# Editing a nanobody against an HPr protein

The target is the PTS HPr component phosphorylation site protein from Anaerobium acetethylicum.

Target sequence: MHKIPVFLSDKEAVSKFVDIIKKFEYHCDLCCGNYAVDAKSLVGVAPLRGAPNLELIIHSEKPDKLIQSIEQYCC

Starting nanobody (VHH), numbered sequentially along the chain: EVQLVESGGGLVQTGGSLRLSCTASGSVSLSGPAGWYRQVPGTQYELVAGISRGGSTDYEDSVKGRFTISRDNAKNTLYLQMNSLKPEDTGMYYCAGVDRRERRLSWGQGTQVTVSS

Co-folded model of the target and the binder:
């Protein structure tokens, strides 16, 4: 399990972020404090646009390709 | 030490304009995801305008068409042009950028905007 701090500044960033995460078979959560959503769900992620304390939770032992793909959204 | 400094706030009449600026230094970058937050008295903090690393922008519905976010990566500076200001825009405005050393979003001290009727 890997935790990556991220910031989603706009609707395009939200959409592209979700599309990237969907390409990976393993499960990912997007967490804001104690609140979590499926990172592959656009409906779930969209309300978190602009939230200042987001962390992506990657349930894989080999997250490197995913992390590289989302680098532009990482803190 | 303060690594984000907001400026350009002040008192302005309804319908007026202000241009906010924010300069980052040290480990804080405004060339990645960045934005302006505000706290209007009696409300929670909200992201007023955001800009992605690739330059795409988005705005809170109440300011769309009136506010424009921009930046100058060479100067590590973020701007917010605020036009057609209304009393409900009164609040403290904060610049936010990514602290690459702390790996988190970082905010400045804020600049006050007061819109009189």
């Amino acid at each position: 399990m890997h935790k990556i701090p991220v910031f989603l500044s706009d609707k395009e960033a939200v959409s592209k972020f979700v599309d990237i995460i969907k390409k990976f078979e393993y499960h990912c959560d997007l967490c804001c404090g104690n609140y979590a959503v499926d990172a592959k769900s656009l409906v779930g992620v969209a309300p978190l646009r602009g939230a200042p304390n987001l962390e992506l939770i990657i349930h894989s032992e080999k997250p490197d390709k995913l992390i590289q793909s989302i680098e532009q959204y990482c803190c | 030490e303060v690594q984000l400094v907001e400026s350009g706030g002040g008192l302005v009449q309804t319908g007026g304009s202000l241009r906010l600026s924010c300069t980052a230094s040290g480990s804080v970058s405004l060339s990645g995801p960045a934005g302006w937050y505000r706290q209007v008295p009696g409300t929670q903090y909200e992201l007023v305008a955001g800009i992605s690393r690739g330059g795409s922008t988005d705005y809170e519905d109440s300011v769309k068409g009136r506010f424009t976010i921009s930046r100058d990566n060479a100067k590590n500076t973020l701007y917010l042009q605020m036009n057609s200001l209304k009393p409900e825009d009164t609040g403290m405005y904060y610049c936010a950028g990514v602290d690459r050393r702390e790996r988190r979003l970082s905010w400045g001290q804020g600049t006050q905007v007061t819109v009189s009727s």

All structures and binding outcomes here are computational predictions, and none has been measured.

## Candidate 1: Arg100→Lys

Q: Arg100, in the binder's CDR3, hydrogen-bonds to the backbone of target Cys74. What happens with lysine, which has the same charge?

A: Computed binding stays about level, and the starting design remains the baseline. Lys100 makes no lasting contact with the target, which suggests that the arginine's hydrogen bond contributes little.

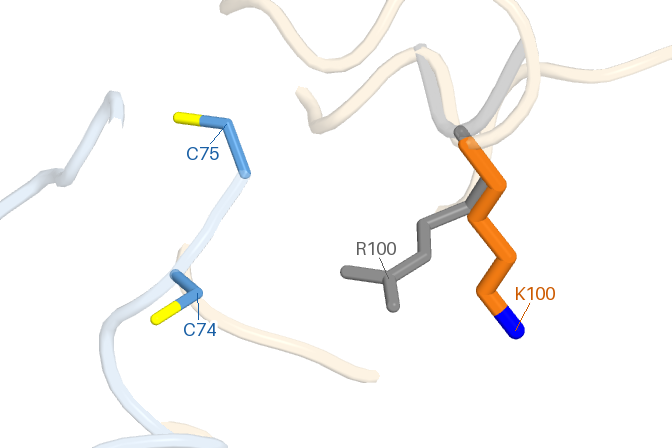
Arg100→Lys near target Cys74 and Cys75, with the old side chain in gray, the new one in orange and target residues in blue. Here and below, any dashes link polar atoms that lie close in one sampled model; the description keeps to bonds found in a majority of the models.

## Candidate 2: Ala34→Gln/Leu105→Gly

Q: Ala34 in CDR1 only grazes target Phe7 and Ser9, while Leu105 in CDR3 rests against target Phe7 and Pro52. What if the first grows to glutamine and the second shrinks to glycine?

A: Computed binding goes down, and neither edit is kept. The nanobody can no longer be placed reliably on the target. Glycine may leave a hydrophobic patch uncovered, or glutamine may crowd the interface, but their effects cannot be separated.

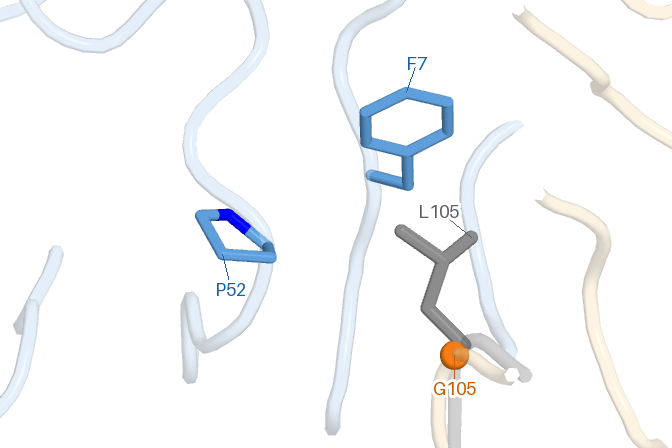
Leu105→Gly, laid onto the baseline's pose, with target Phe7 and Pro52.

## Candidate 3: Ile51→Thr

Q: Ile51 in CDR2 hydrogen-bonds through its backbone to target Ser9. How does the smaller, more polar threonine fare?

A: The edit is predicted to improve binding and enters the baseline. Thr51 keeps the backbone bond, and neighboring Ser52 gains a hydrogen bond to target Asp10, while binder Arg100 loses its bond to target Cys74. Threonine branches at the β-carbon as isoleucine does, so it may preserve the local backbone shape while letting CDR2 settle against the target.

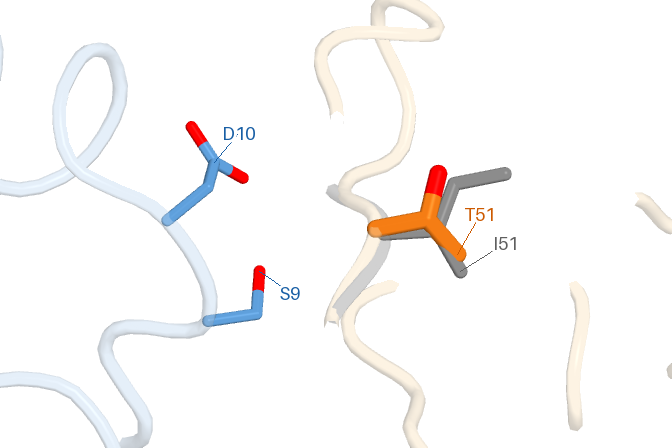
Ile51→Thr with target Ser9 and Asp10.

## Candidate 4: Leu105→Pro

Q: Binder Leu105 lies against target Phe7 and Pro52. Can proline, also nonpolar, take its place?

A: Computed binding goes down sharply, so leucine stays. No dependable binding arrangement emerges. Proline restricts the backbone and lacks an amide hydrogen, so it probably distorts this end of CDR3.

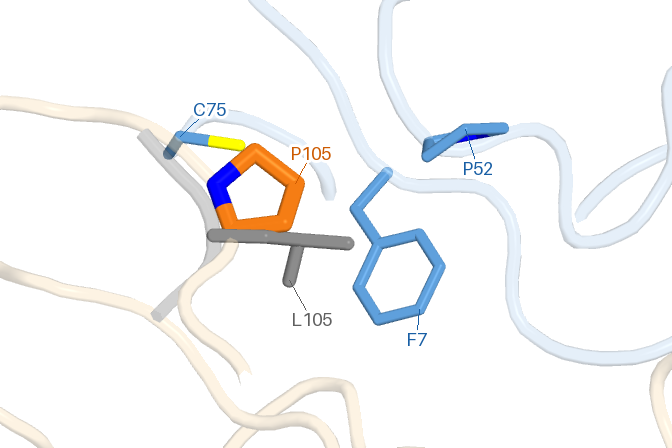
Leu105→Pro with target Phe7, Pro52 and Cys75.

## Candidate 5: Arg53→Lys

Q: Arg53 in CDR2 leans on target Gln72. What does lysine do here?

A: Computed binding goes up, and Lys53 joins Thr51 in the baseline. Lysine touches the same Gln72, so the contacts do not explain the gain.

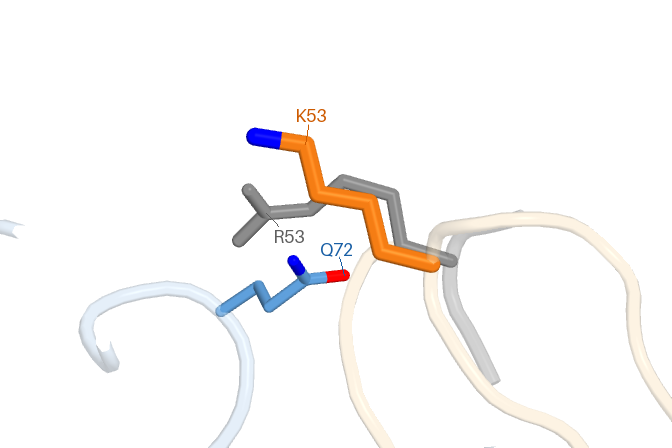
Arg53→Lys beside target Gln72.

## Candidate 6: Asp58→Glu

Q: Asp58 in CDR2 nestles among target Asp10, Lys11 and Arg49, with a hydrogen bond to the Lys11 backbone and a salt bridge to Arg49. Does lengthening it to glutamate matter?

A: This edit is predicted to impair binding severely and is dropped. The modelled complex becomes uncertain. Aspartate apparently holds its carboxylate at a distance that suits both the backbone and the arginine, and an extra methylene probably spoils that fit despite the unchanged charge.

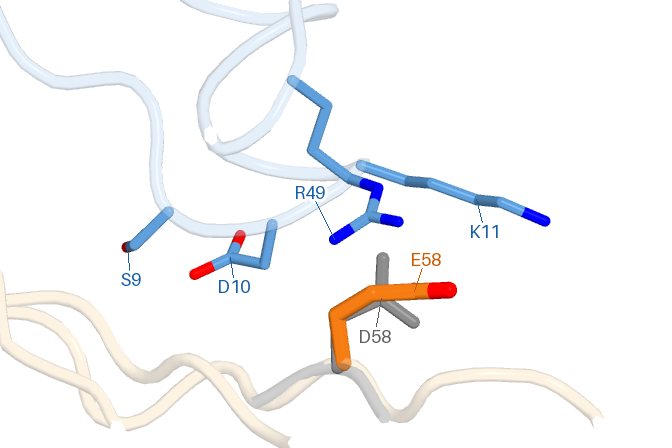
Asp58→Glu among target Ser9, Asp10, Lys11 and Arg49.

## Candidate 7: Ser29→Thr/Leu105→Val

Q: Ser29 in CDR1 has no persistent target contact, and Leu105 in CDR3 meets target Phe7 and Pro52. What follows when they become threonine and valine?

A: The pair is predicted to improve binding, and both edits are carried forward. Thr29 still has no regular partner, and Val105 retains leucine's contacts. Elsewhere, binder Pro33 now touches target Tyr73, the backbone of binder Leu47 hydrogen-bonds to target Arg49, and binder Ser52 gains a hydrogen bond to target Ser9. The compact valine may let the surfaces sit closer, although a contribution from Thr29 cannot be excluded.

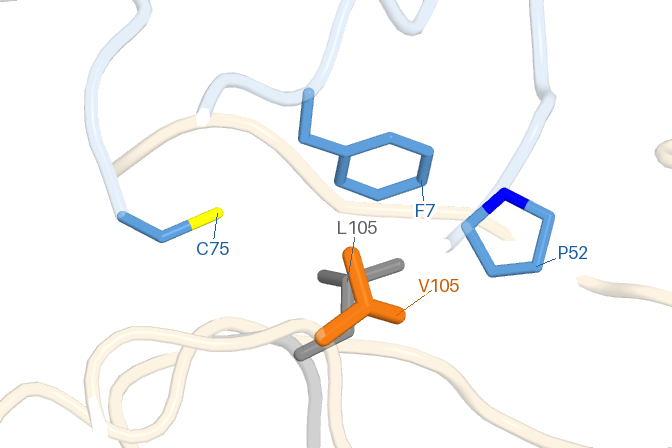
Leu105→Val with target Phe7, Pro52 and Cys75.

## Candidate 8: Arg103→Val

Q: In the baseline, Arg103 of CDR3 touches target Pro5. How does a short hydrophobic valine compare?

A: Computed binding goes down, so Arg103 stays. Valine contacts target Cys75 as well as Pro5, but the backbone bond from binder Leu47 to target Arg49 disappears. A local gain may come at the price of shifting the nanobody elsewhere.

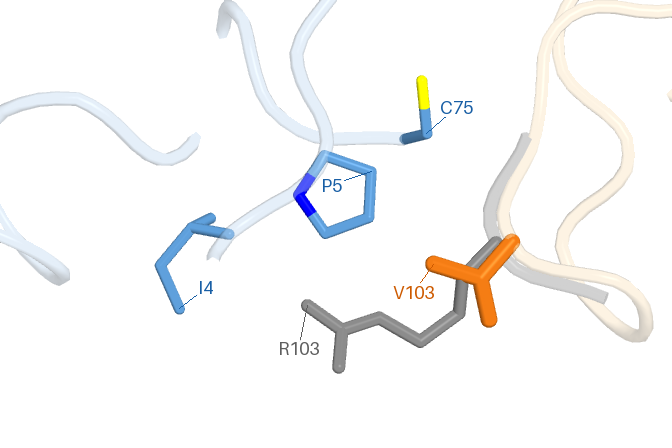
Arg103→Val with target Ile4, Pro5 and Cys75.

## Candidate 9: Ser56→Glu

Q: Ser56 in CDR2 hydrogen-bonds to target Asp10 and sits against target Glu12. What is the effect of glutamate?

A: It is predicted to impair binding and is not kept. Glu56 still touches Glu12 but loses the bond to Asp10, and binder Leu47 loses its bond to target Arg49. Charged glutamate cannot donate a hydrogen bond as serine does, and the acidic target residues probably repel it.

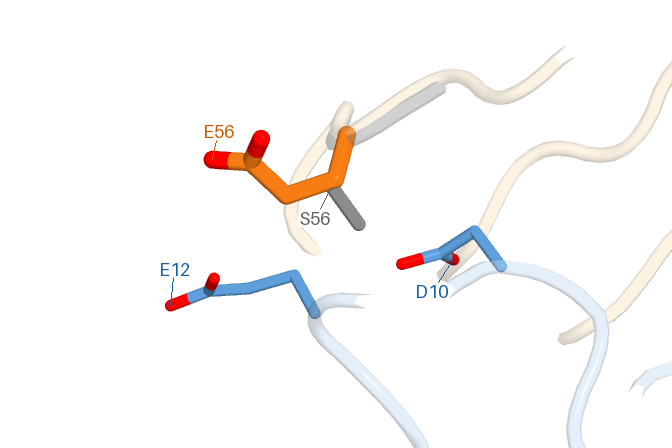
Ser56→Glu beside target Asp10 and Glu12.

## Candidate 10: Ala34→Lys/Val105→Leu

Q: Binder Ala34 lightly brushes target Phe7 and Ser9, and binder Val105 covers target Phe7 and Pro52. What comes of lysine at 34 together with a return to leucine at 105?

A: Computed binding goes down steeply, leaving the baseline unchanged. The prediction settles on no trustworthy placement. Since earlier baselines accommodate Leu105, a long, charged lysine in a tight space is the likelier cause, though it is not tested alone.

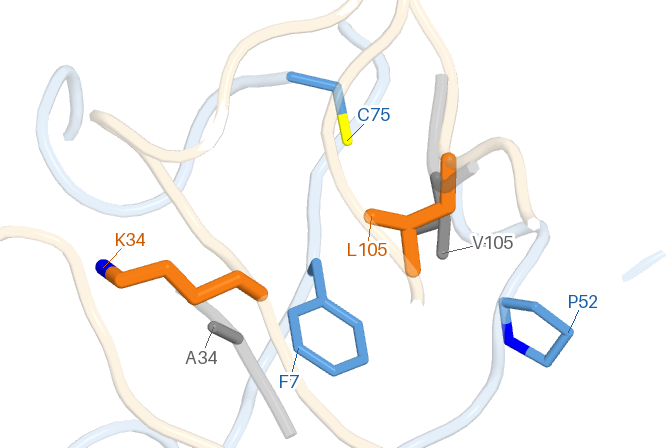
Ala34→Lys/Val105→Leu with target Phe7, Pro52 and Cys75.

## Candidate 11: Gly50→Trp

Q: The binder's Gly50, in CDR2, makes only faint contact with target Ser9 and Asp10. What does a large tryptophan do there?

A: It is predicted to impair binding greatly, and glycine stays. The nanobody's position becomes unclear. Glycine's sparse contacts need not signal an empty pocket, as the target loop may pass too close to admit a bulky side chain.

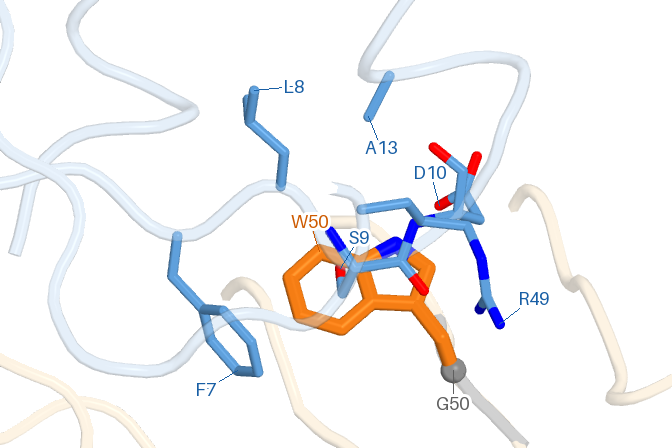
Gly50→Trp, laid onto the baseline's pose, with target Phe7, Leu8, Ser9, Asp10, Ala13 and Arg49.

## Candidate 12: Val98→Asn

Q: Val98 in CDR3 rests on target Cys75. How does asparagine, similar in size but polar, perform?

A: Computed binding goes down by a wide margin, and the edit is discarded. Asn98 still reaches Cys75, but the bond between binder Leu47 and target Arg49 is lost. The amide probably gives up water at this nonpolar spot without gaining hydrogen bonds in return.

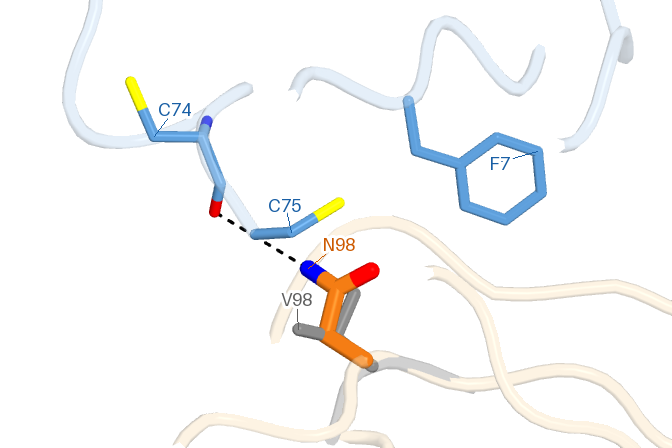
Val98→Asn with target Phe7, Cys74 and Cys75.

## Candidate 13: Thr51→Asn

Q: Binder Thr51 bonds to target Ser9 through its backbone. What changes with asparagine, another small polar residue?

A: The swap is predicted to impair binding strongly, so Thr51 remains. The backbone bond survives, and binder Ser56 gains a hydrogen bond to target Glu12. However, the contacts that binder Pro33, Leu47 and Ser52 acquired in candidate 7 all vanish. The β-branched shape shared by threonine and isoleucine may matter more here than polarity alone.

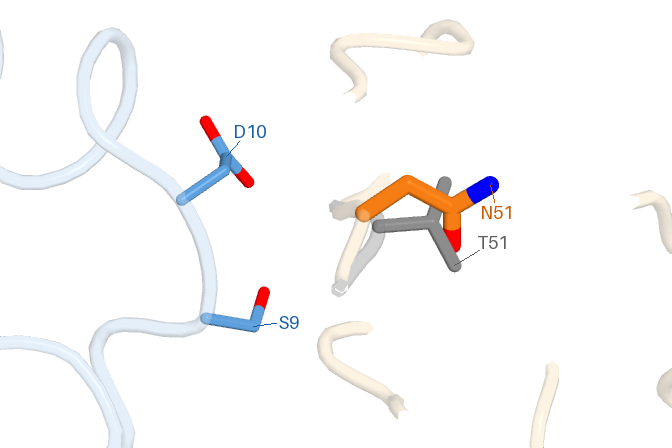
Thr51→Asn with target Ser9 and Asp10.

## Candidate 14: Gly50→Arg/Arg103→Leu

Q: Binder Gly50 skims target Ser9 and Asp10, while binder Arg103 contacts target Pro5. What results from arginine at 50 and leucine at 103?

A: Computed binding goes far down, and both edits are dropped. No convincing docked arrangement is found. Arginine could in principle pair with Asp10, but it may be too bulky here, like tryptophan. Losing Arg103 may also contribute, as candidate 8 suggests.

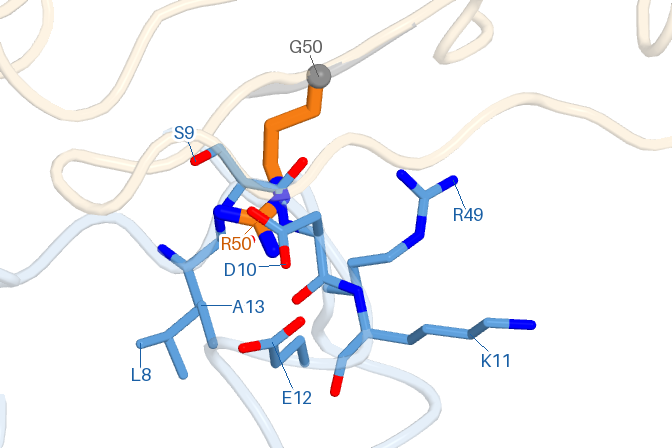
Gly50→Arg, laid onto the baseline's pose, with target Leu8 through Ala13 and Arg49.

## Candidate 15: Val105→Thr

Q: Binder Val105 sits against target Phe7 and Pro52. What happens with threonine, which replaces a methyl group with a hydroxyl?

A: The edit is predicted to impair binding severely, so valine is retained. Thr105 holds on to Phe7 but loses Pro52, and binder Leu47 loses both its contact with target Ser9 and its bond to target Arg49. With shape nearly unchanged, the likely cause is a polar group on a hydrophobic patch.

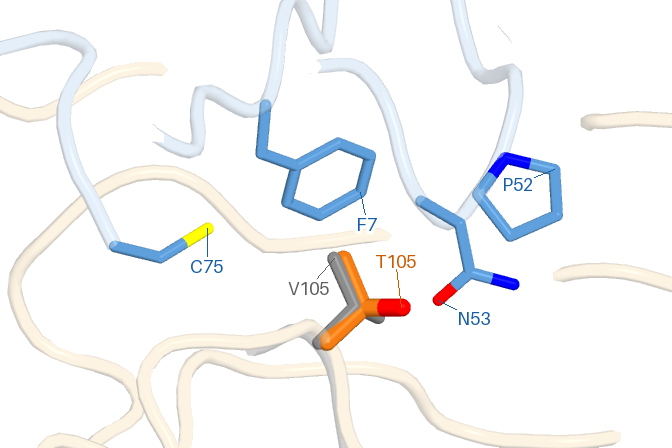
Val105→Thr with target Phe7, Pro52, Asn53 and Cys75.

## Candidate 16: Thr51→Arg/Val98→Ile

Q: Binder Thr51 makes a backbone bond to target Ser9, and binder Val98 touches target Cys75. How do the larger arginine and isoleucine fare in their places?

A: Computed binding goes down sharply, and the baseline stands. The complex is too uncertain for its contacts to be read. Arginine lacks the compact branching that position 51 seems to prefer, and isoleucine may overfill the space beside Cys75, but neither edit is isolated.

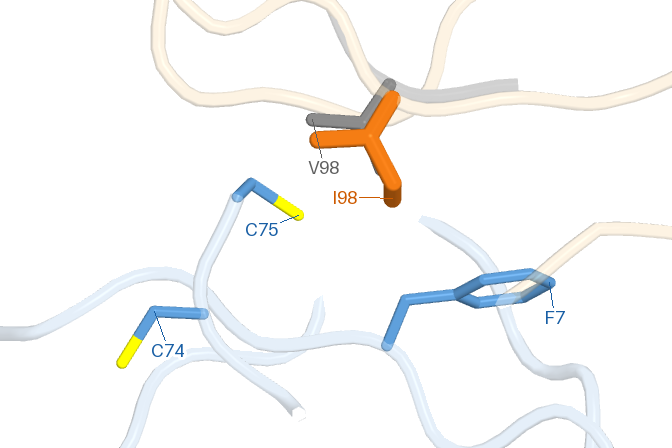
Val98→Ile with target Phe7, Cys74 and Cys75.

## The resulting design

The best design overall is candidate 7, which carries Ser29→Thr/Ile51→Thr/Arg53→Lys/Leu105→Val relative to the start. Its computed binding is far better than the starting design's, and its interface is predicted with moderate confidence.

Final sequence: EVQLVESGGGLVQTGGSLRLSCTASGSVTLSGPAGWYRQVPGTQYELVAGTSKGGSTDYEDSVKGRFTISRDNAKNTLYLQMNSLKPEDTGMYYCAGVDRRERRVSWGQGTQVTVSS

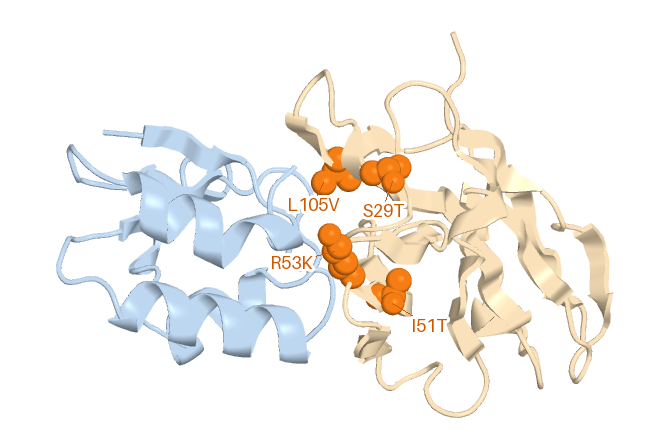
The whole final complex, with the target in pale blue, the binder in pale orange and side chains that differ from the start as orange spheres.

## What this target wants from a binder

Along the target's stretch from Ser9 to Glu12, the predictions favor small, precisely placed CDR2 residues. These are glycine at 50, β-branched threonine at 51, and serines at 52 and 56 that hydrogen-bond to target Asp10. The short Asp58 links the backbone of target Lys11 with target Arg49, and lysine is preferred over arginine at binder position 53.

Around target Phe7, Pro52 and Cys75, they favor compact hydrophobic side chains, with valine at binder positions 98 and 105. Arg103 is preferred over valine beside target Pro5, and binder Pro33 lies against target Phe7 and Tyr73.

The framework also takes part, though no candidate edits it. Its Tyr37 and Leu47 engage the target loop at Arg49 and Gly50, its Glu60 forms a salt bridge with target Arg49, and its Trp107 rests on target Pro52. Loss of the Leu47 backbone bond repeatedly accompanies weaker computed binding.

On the binder, the predictions argue against bulk at 50, asparagine at 51, negative charge at 56, a longer acid at 58, polar groups at 98 or 105, and proline at 105. Long side chains at 34 and 51 also look unfavorable, although they appear only in paired edits.